Fitting a nanobody to a phage related protein from Bartonella bovis

A surface that mixes greasy and charged side chains poses a double problem: a binder must cover the nonpolar parts while replacing the water it strips from the polar ones. Our target, a phage related protein from Bartonella bovis, presents such a surface across helices, strands and loops. All structures and binding outcomes here are computed predictions, and none comes from an assay.

The target sequence: MSNVIPWIRFYLDDWASGTGGMTPEQRGIYIMLLICMYDKKSPVKEDFKTLARVCNCTEKKLATVVDYLIKNDKLVQTNEGLWNLRVEEELKEAAFIQEQEENYGN

The starting nanobody: QVQLVESGGGLVQPGGSLRLSCAASGFTSSPDLMGWYRQAPGKQRELVARFLRSGLTYYADSVKGRFTISGDNAKNTVYLQMNSLKPEDTAVYYCNAGVYDKFGFGPTGNYWGQGTQVTVSS

The predicted pose of the binder on its target:
Amino acid sequence: MSNVIPWIRFYLDDWASGTGGMTPEQRGIYIMLLICMYDKKSPVKEDFKTLARVCNCTEKKLATVVDYLIKNDKLVQTNEGLWNLRVEEELKEAAFIQEQEENYGN
Amino acid sequence: QVQLVESGGGLVQPGGSLRLSCAASGFTSSPDLMGWYRQAPGKQRELVARFLRSGLTYYADSVKGRFTISGDNAKNTVYLQMNSLKPEDTAVYYCNAGVYDKFGFGPTGNYWGQGTQVTVSS
Repeated sequence: MSNVIPWIRFYLDDWASGTGGMTPEQRGIYIMLLICMYDKKSPVKEDFKTLARVCNCTEKKLATVVDYLIKNDKLVQTNEGLWNLRVEEELKEAAFIQEQEENYGN
Repeated sequence: QVQLVESGGGLVQPGGSLRLSCAASGFTSSPDLMGWYRQAPGKQRELVARFLRSGLTYYADSVKGRFTISGDNAKNTVYLQMNSLKPEDTAVYYCNAGVYDKFGFGPTGNYWGQGTQVTVSS
């Protein structure tokens, strides 16, 4: 049984600063892609048909926004799909906290 | 003070192999990613391969199956094994290292080596 993370920490100043140059549509697609990565706990495949449905946009719009996000270092391409280094760090921290709770019985 | 030192370039015949190395120094902590870009005369620099500190990798379609990137996080070193080389692989190969602000959503530093020439010609 995988550990499900029903919520994530959201750092207000980091988000505002990191997305300050984005349109509302770019931000909306970006956060939905991050959510996909958090839900899967691994890179998400560049299956734009599926991802466009998740992001409630056209495949063409998604491709354009993903290209923007990669070029601006908001996403990193891997052989396993689209990834984000902040998601990676948060998942590591979440796993550490869960381990502490199991060991000490909170 | 941050330095990326490439080595391993040279002249080879088509079908040959080369192994590039890039050692990073001067970082206060390990880079979050390292990789290789290349630039042929009259063309734009393009990403060839990437190695993330987590061990995840990426390859450009043009080199997939022929090139292999690997890394040693303890040494801040990345290697590119280039097999089945073709004349179109001729380029200056640049090592790249990136550092990301874990509290932001983007890089705080982007560093480049001096480049090493790879020439594939009969």

Numbering runs sequentially along each chain, with no antibody scheme. Edited residues belong to the binder, whose binding loops are CDR1, CDR2 and CDR3, and their contact partners belong to the target. Each mutant is made from and compared with the parent, the best design so far.

The first mutant has glycine in place of both Asp32 and Tyr58, and aspartate in place of Gly106. Following these edits, predicted binding is sharply reduced. In the parent, Tyr58 lies against target Gln77 and Thr78, while the other two only graze the surface. Losing that ring is a plausible cause, but no reliable complex emerges to inspect.

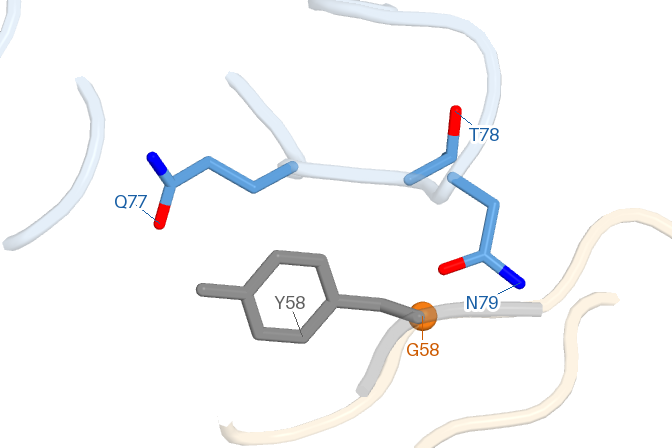
Glycine in place of Tyr58 near target Gln77, Thr78 and Asn79, with the old residue gray, the new orange and the target's blue. Here and below, any dashes link polar atoms that lie close in one sampled model; only those that persist from model to model count as bonds in the text.

Lysine in place of Leu52, with aspartate in place of Tyr58, is worth a look because it severely impairs predicted binding. Leu52 normally covers target Val76 and Leu85, nonpolar partners that probably suit a charge poorly. The mutant finds no convincing placement.

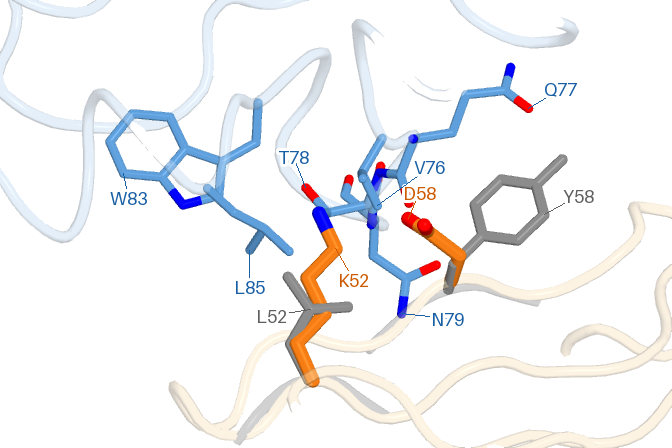
Lys52 and Asp58, overlaid on the parent's pose, near target Val76, Gln77 and Leu85.

Binding is next evaluated for tyrosine in place of Leu56 and valine in place of Pro107, which together are predicted to help. Leu56 meets only target Thr78, whereas tyrosine also reaches Pro43, Glu80 and Trp83. That broader coverage probably outweighs valine's fainter contact with Asp73 and a lost backbone hydrogen bond from binder Phe103 to target Arg86. This mutant becomes the parent.

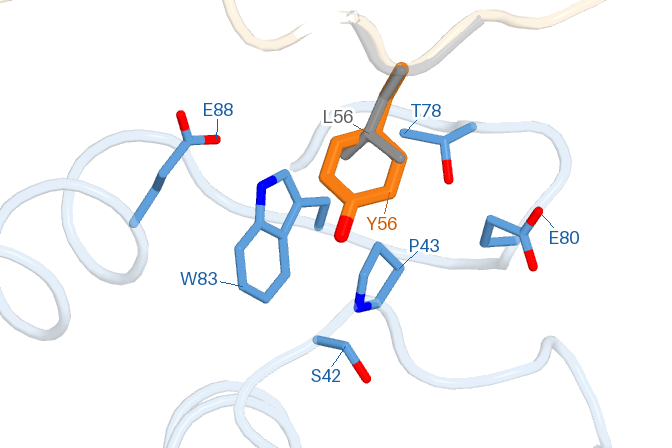
Tyrosine in place of Leu56, with target Pro43, Thr78, Glu80 and Trp83.

Introduce tryptophan in place of Tyr100 and isoleucine in place of Phe105, and you get a decline in predicted binding. Tryptophan adds contact with target Asn84. Isoleucine keeps Trp15 and Tyr30 but loses Asp14, Leu34 and Arg86, suggesting that a smaller, branched side chain underfills the ring's space.

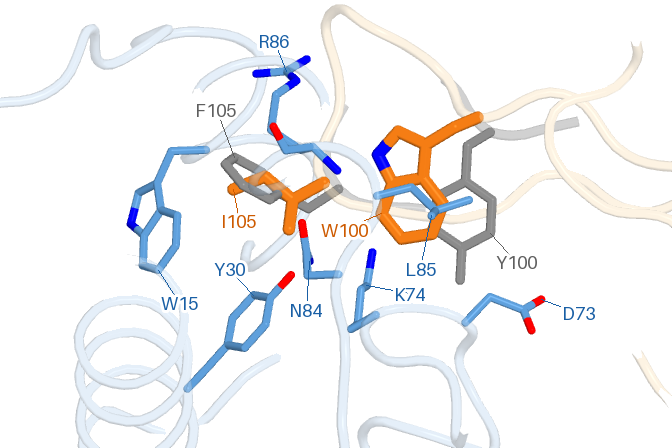
Ile105 and Trp100, with target Trp15, Tyr30, Asn84 and Leu85.

Here the binder carries leucine in place of both Tyr56 and Phe105, isoleucine in place of Tyr58 and phenylalanine in place of Gly106, and it falls far short of the parent in predicted binding. Three rings that rest on the target disappear at once. Without a trustworthy structure, the blame cannot be divided.

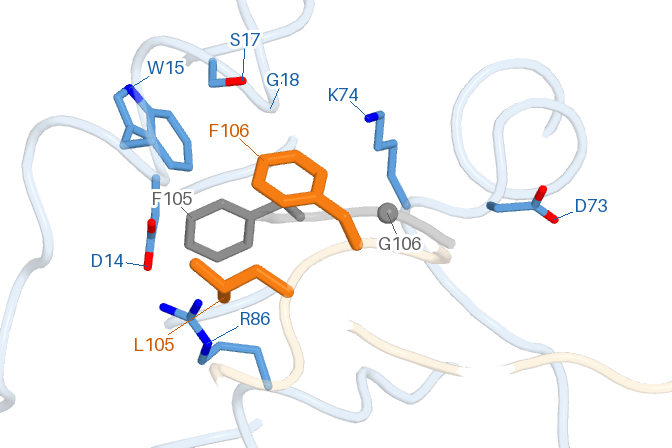
Leu105 and Phe106, overlaid on the parent's pose, near target Trp15, Asp73 and Lys74.

When lysine in place of Gly98, glycine in place of Phe103 and isoleucine in place of Thr108 are introduced, the modelled complex is much tighter. Lys98 reaches target Asp73, bringing positive charge near an acid. Phe103 hardly touches the target, while glycine bonds through its backbone to Asp14, perhaps because the loop bends more freely. Ile108 makes no lasting contact. Elsewhere, binder Leu33, Arg50 and Leu52 gain contacts along the target strand from Val76 to Thr78. All three edits carry forward.

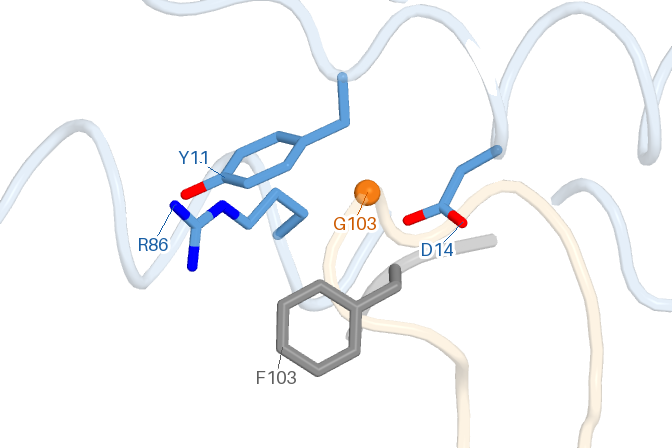
Glycine in place of Phe103, with target Tyr11, Asp14 and Arg86.

With threonine in place of Arg50, valine in place of Tyr58 and asparagine in place of Gly103, predicted binding is reduced. Asparagine adds hydrogen bonds to target Arg9, Tyr11 and Asn84. However, Thr50 loses Val76 and Gln77, and Val58 lacks tyrosine's hydrogen bond to Gln77. The new bonds apparently cannot repay a looser hold on the strand.

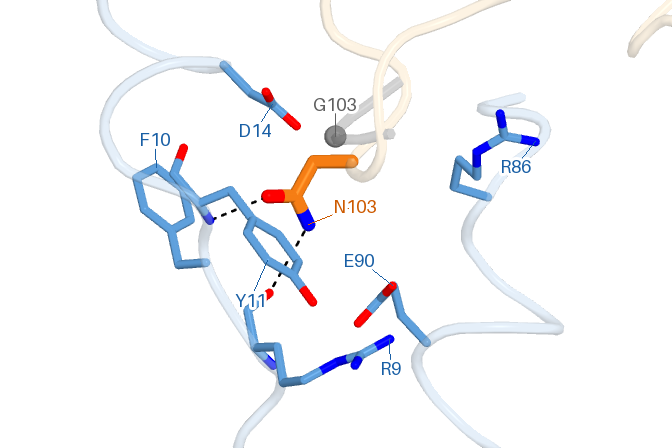
Asparagine in place of Gly103, with target Arg9, Tyr11 and Asp14.

Glycine in place of Tyr100, with tryptophan in place of Val107, deserves attention because it greatly impairs predicted binding. Tyr100 covers target Asp73 and Leu85 and bonds to the Asp73 backbone. Glycine does none of this. Trp107 picks up those contacts, so reaching the same partners from another position seems insufficient.

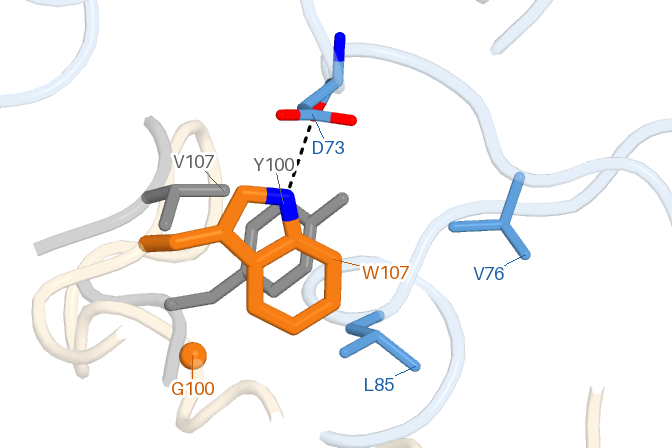
Trp107 and Gly100, with target Asp73, Val76 and Leu85.

We next evaluate asparagine in place of Lys98, tryptophan in place of Lys102 and tyrosine in place of Val107, which badly hurt predicted binding. Positions 98 and 107 both let go of target Asp73. Trp102 keeps a backbone bond to Arg86 but loses Tyr11 and Asp14, so the larger rings end up engaging less of the target.

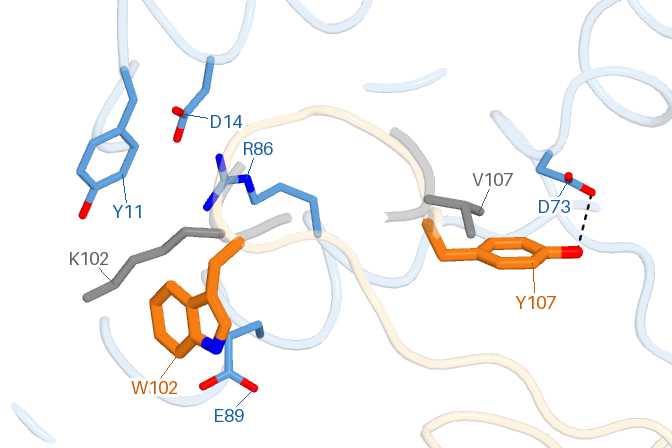
Trp102 and Tyr107, with target Tyr11, Asp73 and Arg86.

Put histidine in place of Asp101 and leucine in place of Gly104, and predicted binding declines. Asp101 sits near target Asp14, so removing its like charge might seem attractive, but histidine loses the contact altogether. Leucine trades glycine's backbone bond to Asn84 for contact with Trp15 and Arg86. Neighbouring binder Lys102 also releases Tyr11 and Asp14, suggesting a disturbed loop.

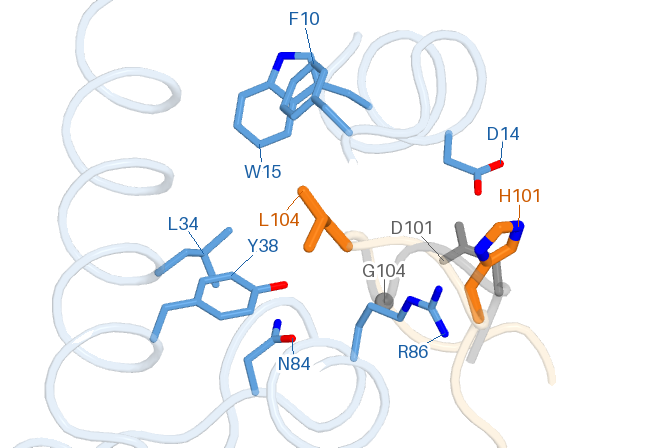
Leu104 and His101, with target Asp14, Trp15, Asn84 and Arg86.

A binder carrying isoleucine in place of Leu52, tyrosine in place of Ser54, lysine in place of Thr57 and histidine in place of Tyr100 underperforms the parent in predicted binding. Tyr54 exchanges a hydrogen bond to target Glu88 for contacts with Glu88, Glu89 and Lys92. Meanwhile Ile52 loses Leu85, Lys57 loses the side-chain bond to Asn79, and His100 loses Asp73. These scattered losses probably add up.

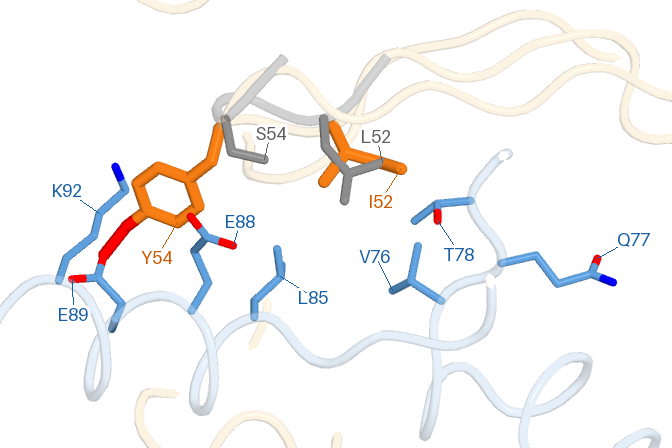
Ile52 and Tyr54, with target Val76, Leu85, Glu88 and Glu89.

When isoleucine in place of Leu33 and aspartate in place of Asn110 are introduced, the modelled complex is about as tight as before. Isoleucine preserves the nonpolar contact with target Val76 and adds Leu85, without evident benefit. Position 110 has no steady partner either way, and the parent stays.

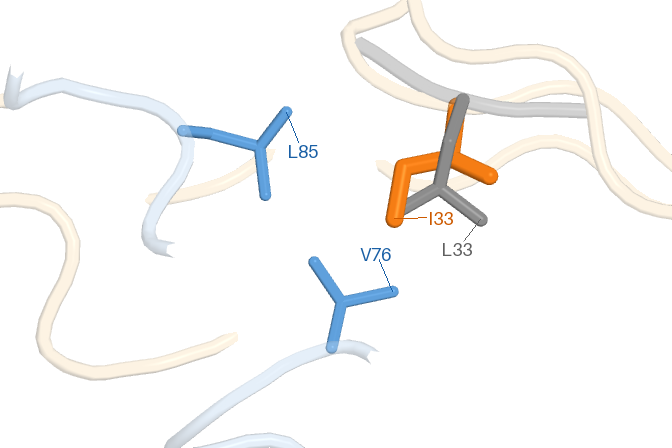
Isoleucine in place of Leu33, with target Val76 and Leu85.

Following the introduction of valine in place of Thr57, aspartate in place of Tyr58, glycine in place of Tyr100 and isoleucine in place of Phe105, predicted binding is greatly reduced. The edits remove a hydroxyl that bonds to target Asn79, along with rings that cover Gln77, Leu85 and Trp15. No dependable complex remains to tell us which matters most.

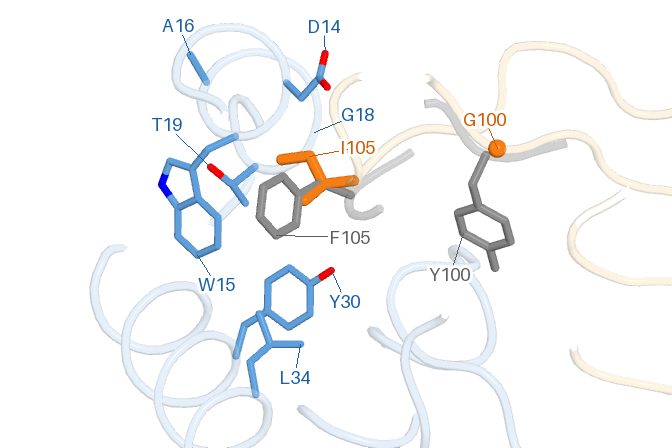
Ile105 and Gly100, overlaid on the parent's pose, with target Trp15, Tyr30 and Leu34.

Leucine in place of Asp32, alanine in place of Lys102 and isoleucine in place of Phe105 merit a look because together they strongly impair predicted binding. Leu32 only brushes target Leu85, and Ala102 gives up Tyr11 and the backbone bonds to Asp14 and Arg86. Ile105 lies against Asp14 and Gly18, abandoning the hydrophobic cluster of Phe10, Trp15, Tyr30 and Leu34, which is likely costly.

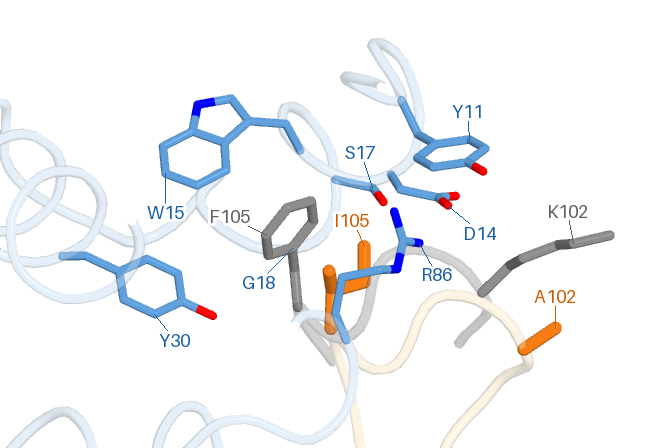
Ile105 and Ala102, with target Tyr11, Asp14, Trp15 and Gly18.

Binding is evaluated for glutamine in place of Lys98, phenylalanine in place of Gly103 and proline in place of Val107, which are predicted to hurt. Proline keeps contact with target Asp73, but glutamine scarcely reaches it. Phe103 leans on Asp14 and bonds to Arg86 instead. Losing the positive charge or the flexible glycine could each contribute.

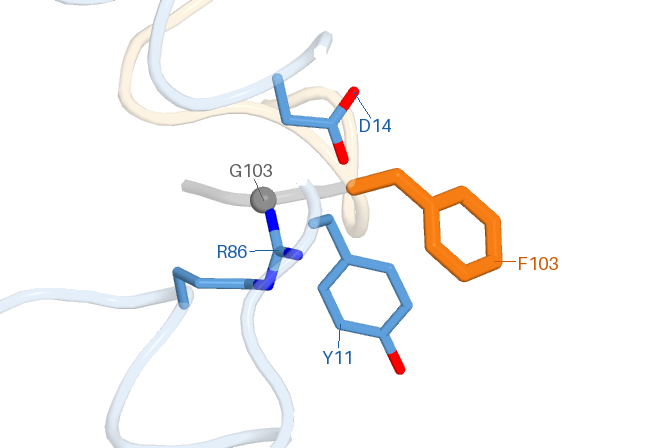
Phenylalanine in place of Gly103, with target Tyr11, Asp14 and Arg86.

Introduce histidine in place of Lys98 and tyrosine in place of Gly103, and you get a steep decline in predicted binding. Histidine only grazes target Asp73. Tyrosine touches Tyr11, Asp14 and Arg86 but forfeits the backbone bond to Asp14, again suggesting that backbone fit matters more here than bulk.

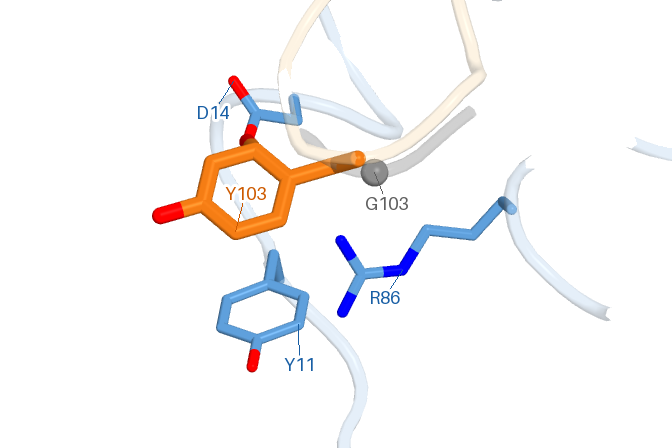
Tyrosine in place of Gly103, with target Tyr11, Asp14 and Arg86.

Now the binder carries threonine in place of Ser30, arginine in place of Lys102, serine in place of Gly106 and aspartate in place of Asn110, and it outperforms the parent in predicted binding. Arginine preserves lysine's contacts, while Thr30 and Asp110 have no steady partners. Serine's small hydroxyl adds a hydrogen bond to target Lys74. That is a plausible source of the gain, although no mutant isolates it and some contacts with Gln77, Thr78 and Glu88 lapse. All four edits are kept.

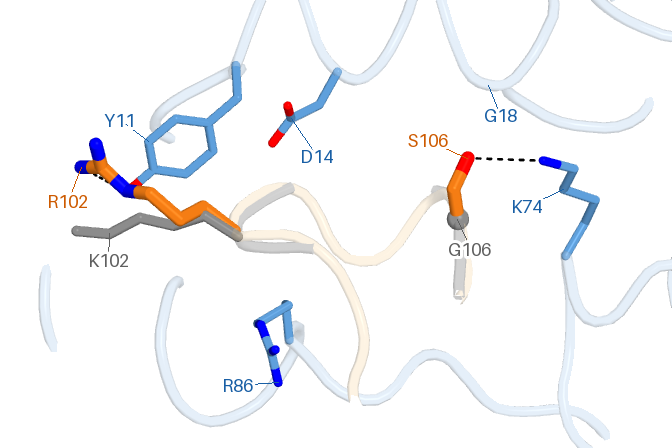
Arg102 and Ser106, with target Tyr11, Asp14, Lys74 and Arg86.

This mutant is the best design overall, with a confidently modelled interface and far better predicted binding than the start. It carries Thr30, Tyr56, Lys98, Arg102, Gly103, Ser106, Val107, Ile108 and Asp110.

Its sequence: QVQLVESGGGLVQPGGSLRLSCAASGFTSTPDLMGWYRQAPGKQRELVARFLRSGYTYYADSVKGRFTISGDNAKNTVYLQMNSLKPEDTAVYYCNAKVYDRGGFSVIGDYWGQGTQVTVSS

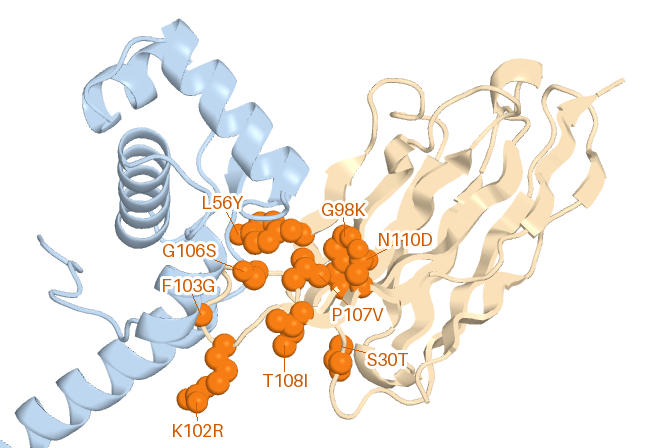
The whole final complex, with the target pale blue, the binder pale orange and side chains that differ from the start as orange spheres.

The predictions favor a binder that holds two patches of this target. CDR2 follows the exposed strand, with nonpolar Leu52 on target Val76 and Leu85, Arg50 on Val76, a broad ring at 56 reaching Pro43 and Trp83, Thr57 bonded to Asn79, and Tyr58 over Gln77 and Thr78. CDR3 sets Phe105 into the hydrophobic cluster around target Trp15 and Tyr30, and lays Tyr100 across Asp73 and Leu85.

Around those anchors, the predictions favor lysine at 98 beside target Asp73, a long basic side chain at 102, glycines at 103 and 104 that let the backbone form hydrogen bonds, and a small polar residue at 106. They disfavor replacing the rings at 58, 100 and 105, putting charge at 52 or 58, and crowding positions 102 to 104 with bulky nonpolar or aromatic groups. Because every mutant combines edits, these preferences remain inferences about individual positions.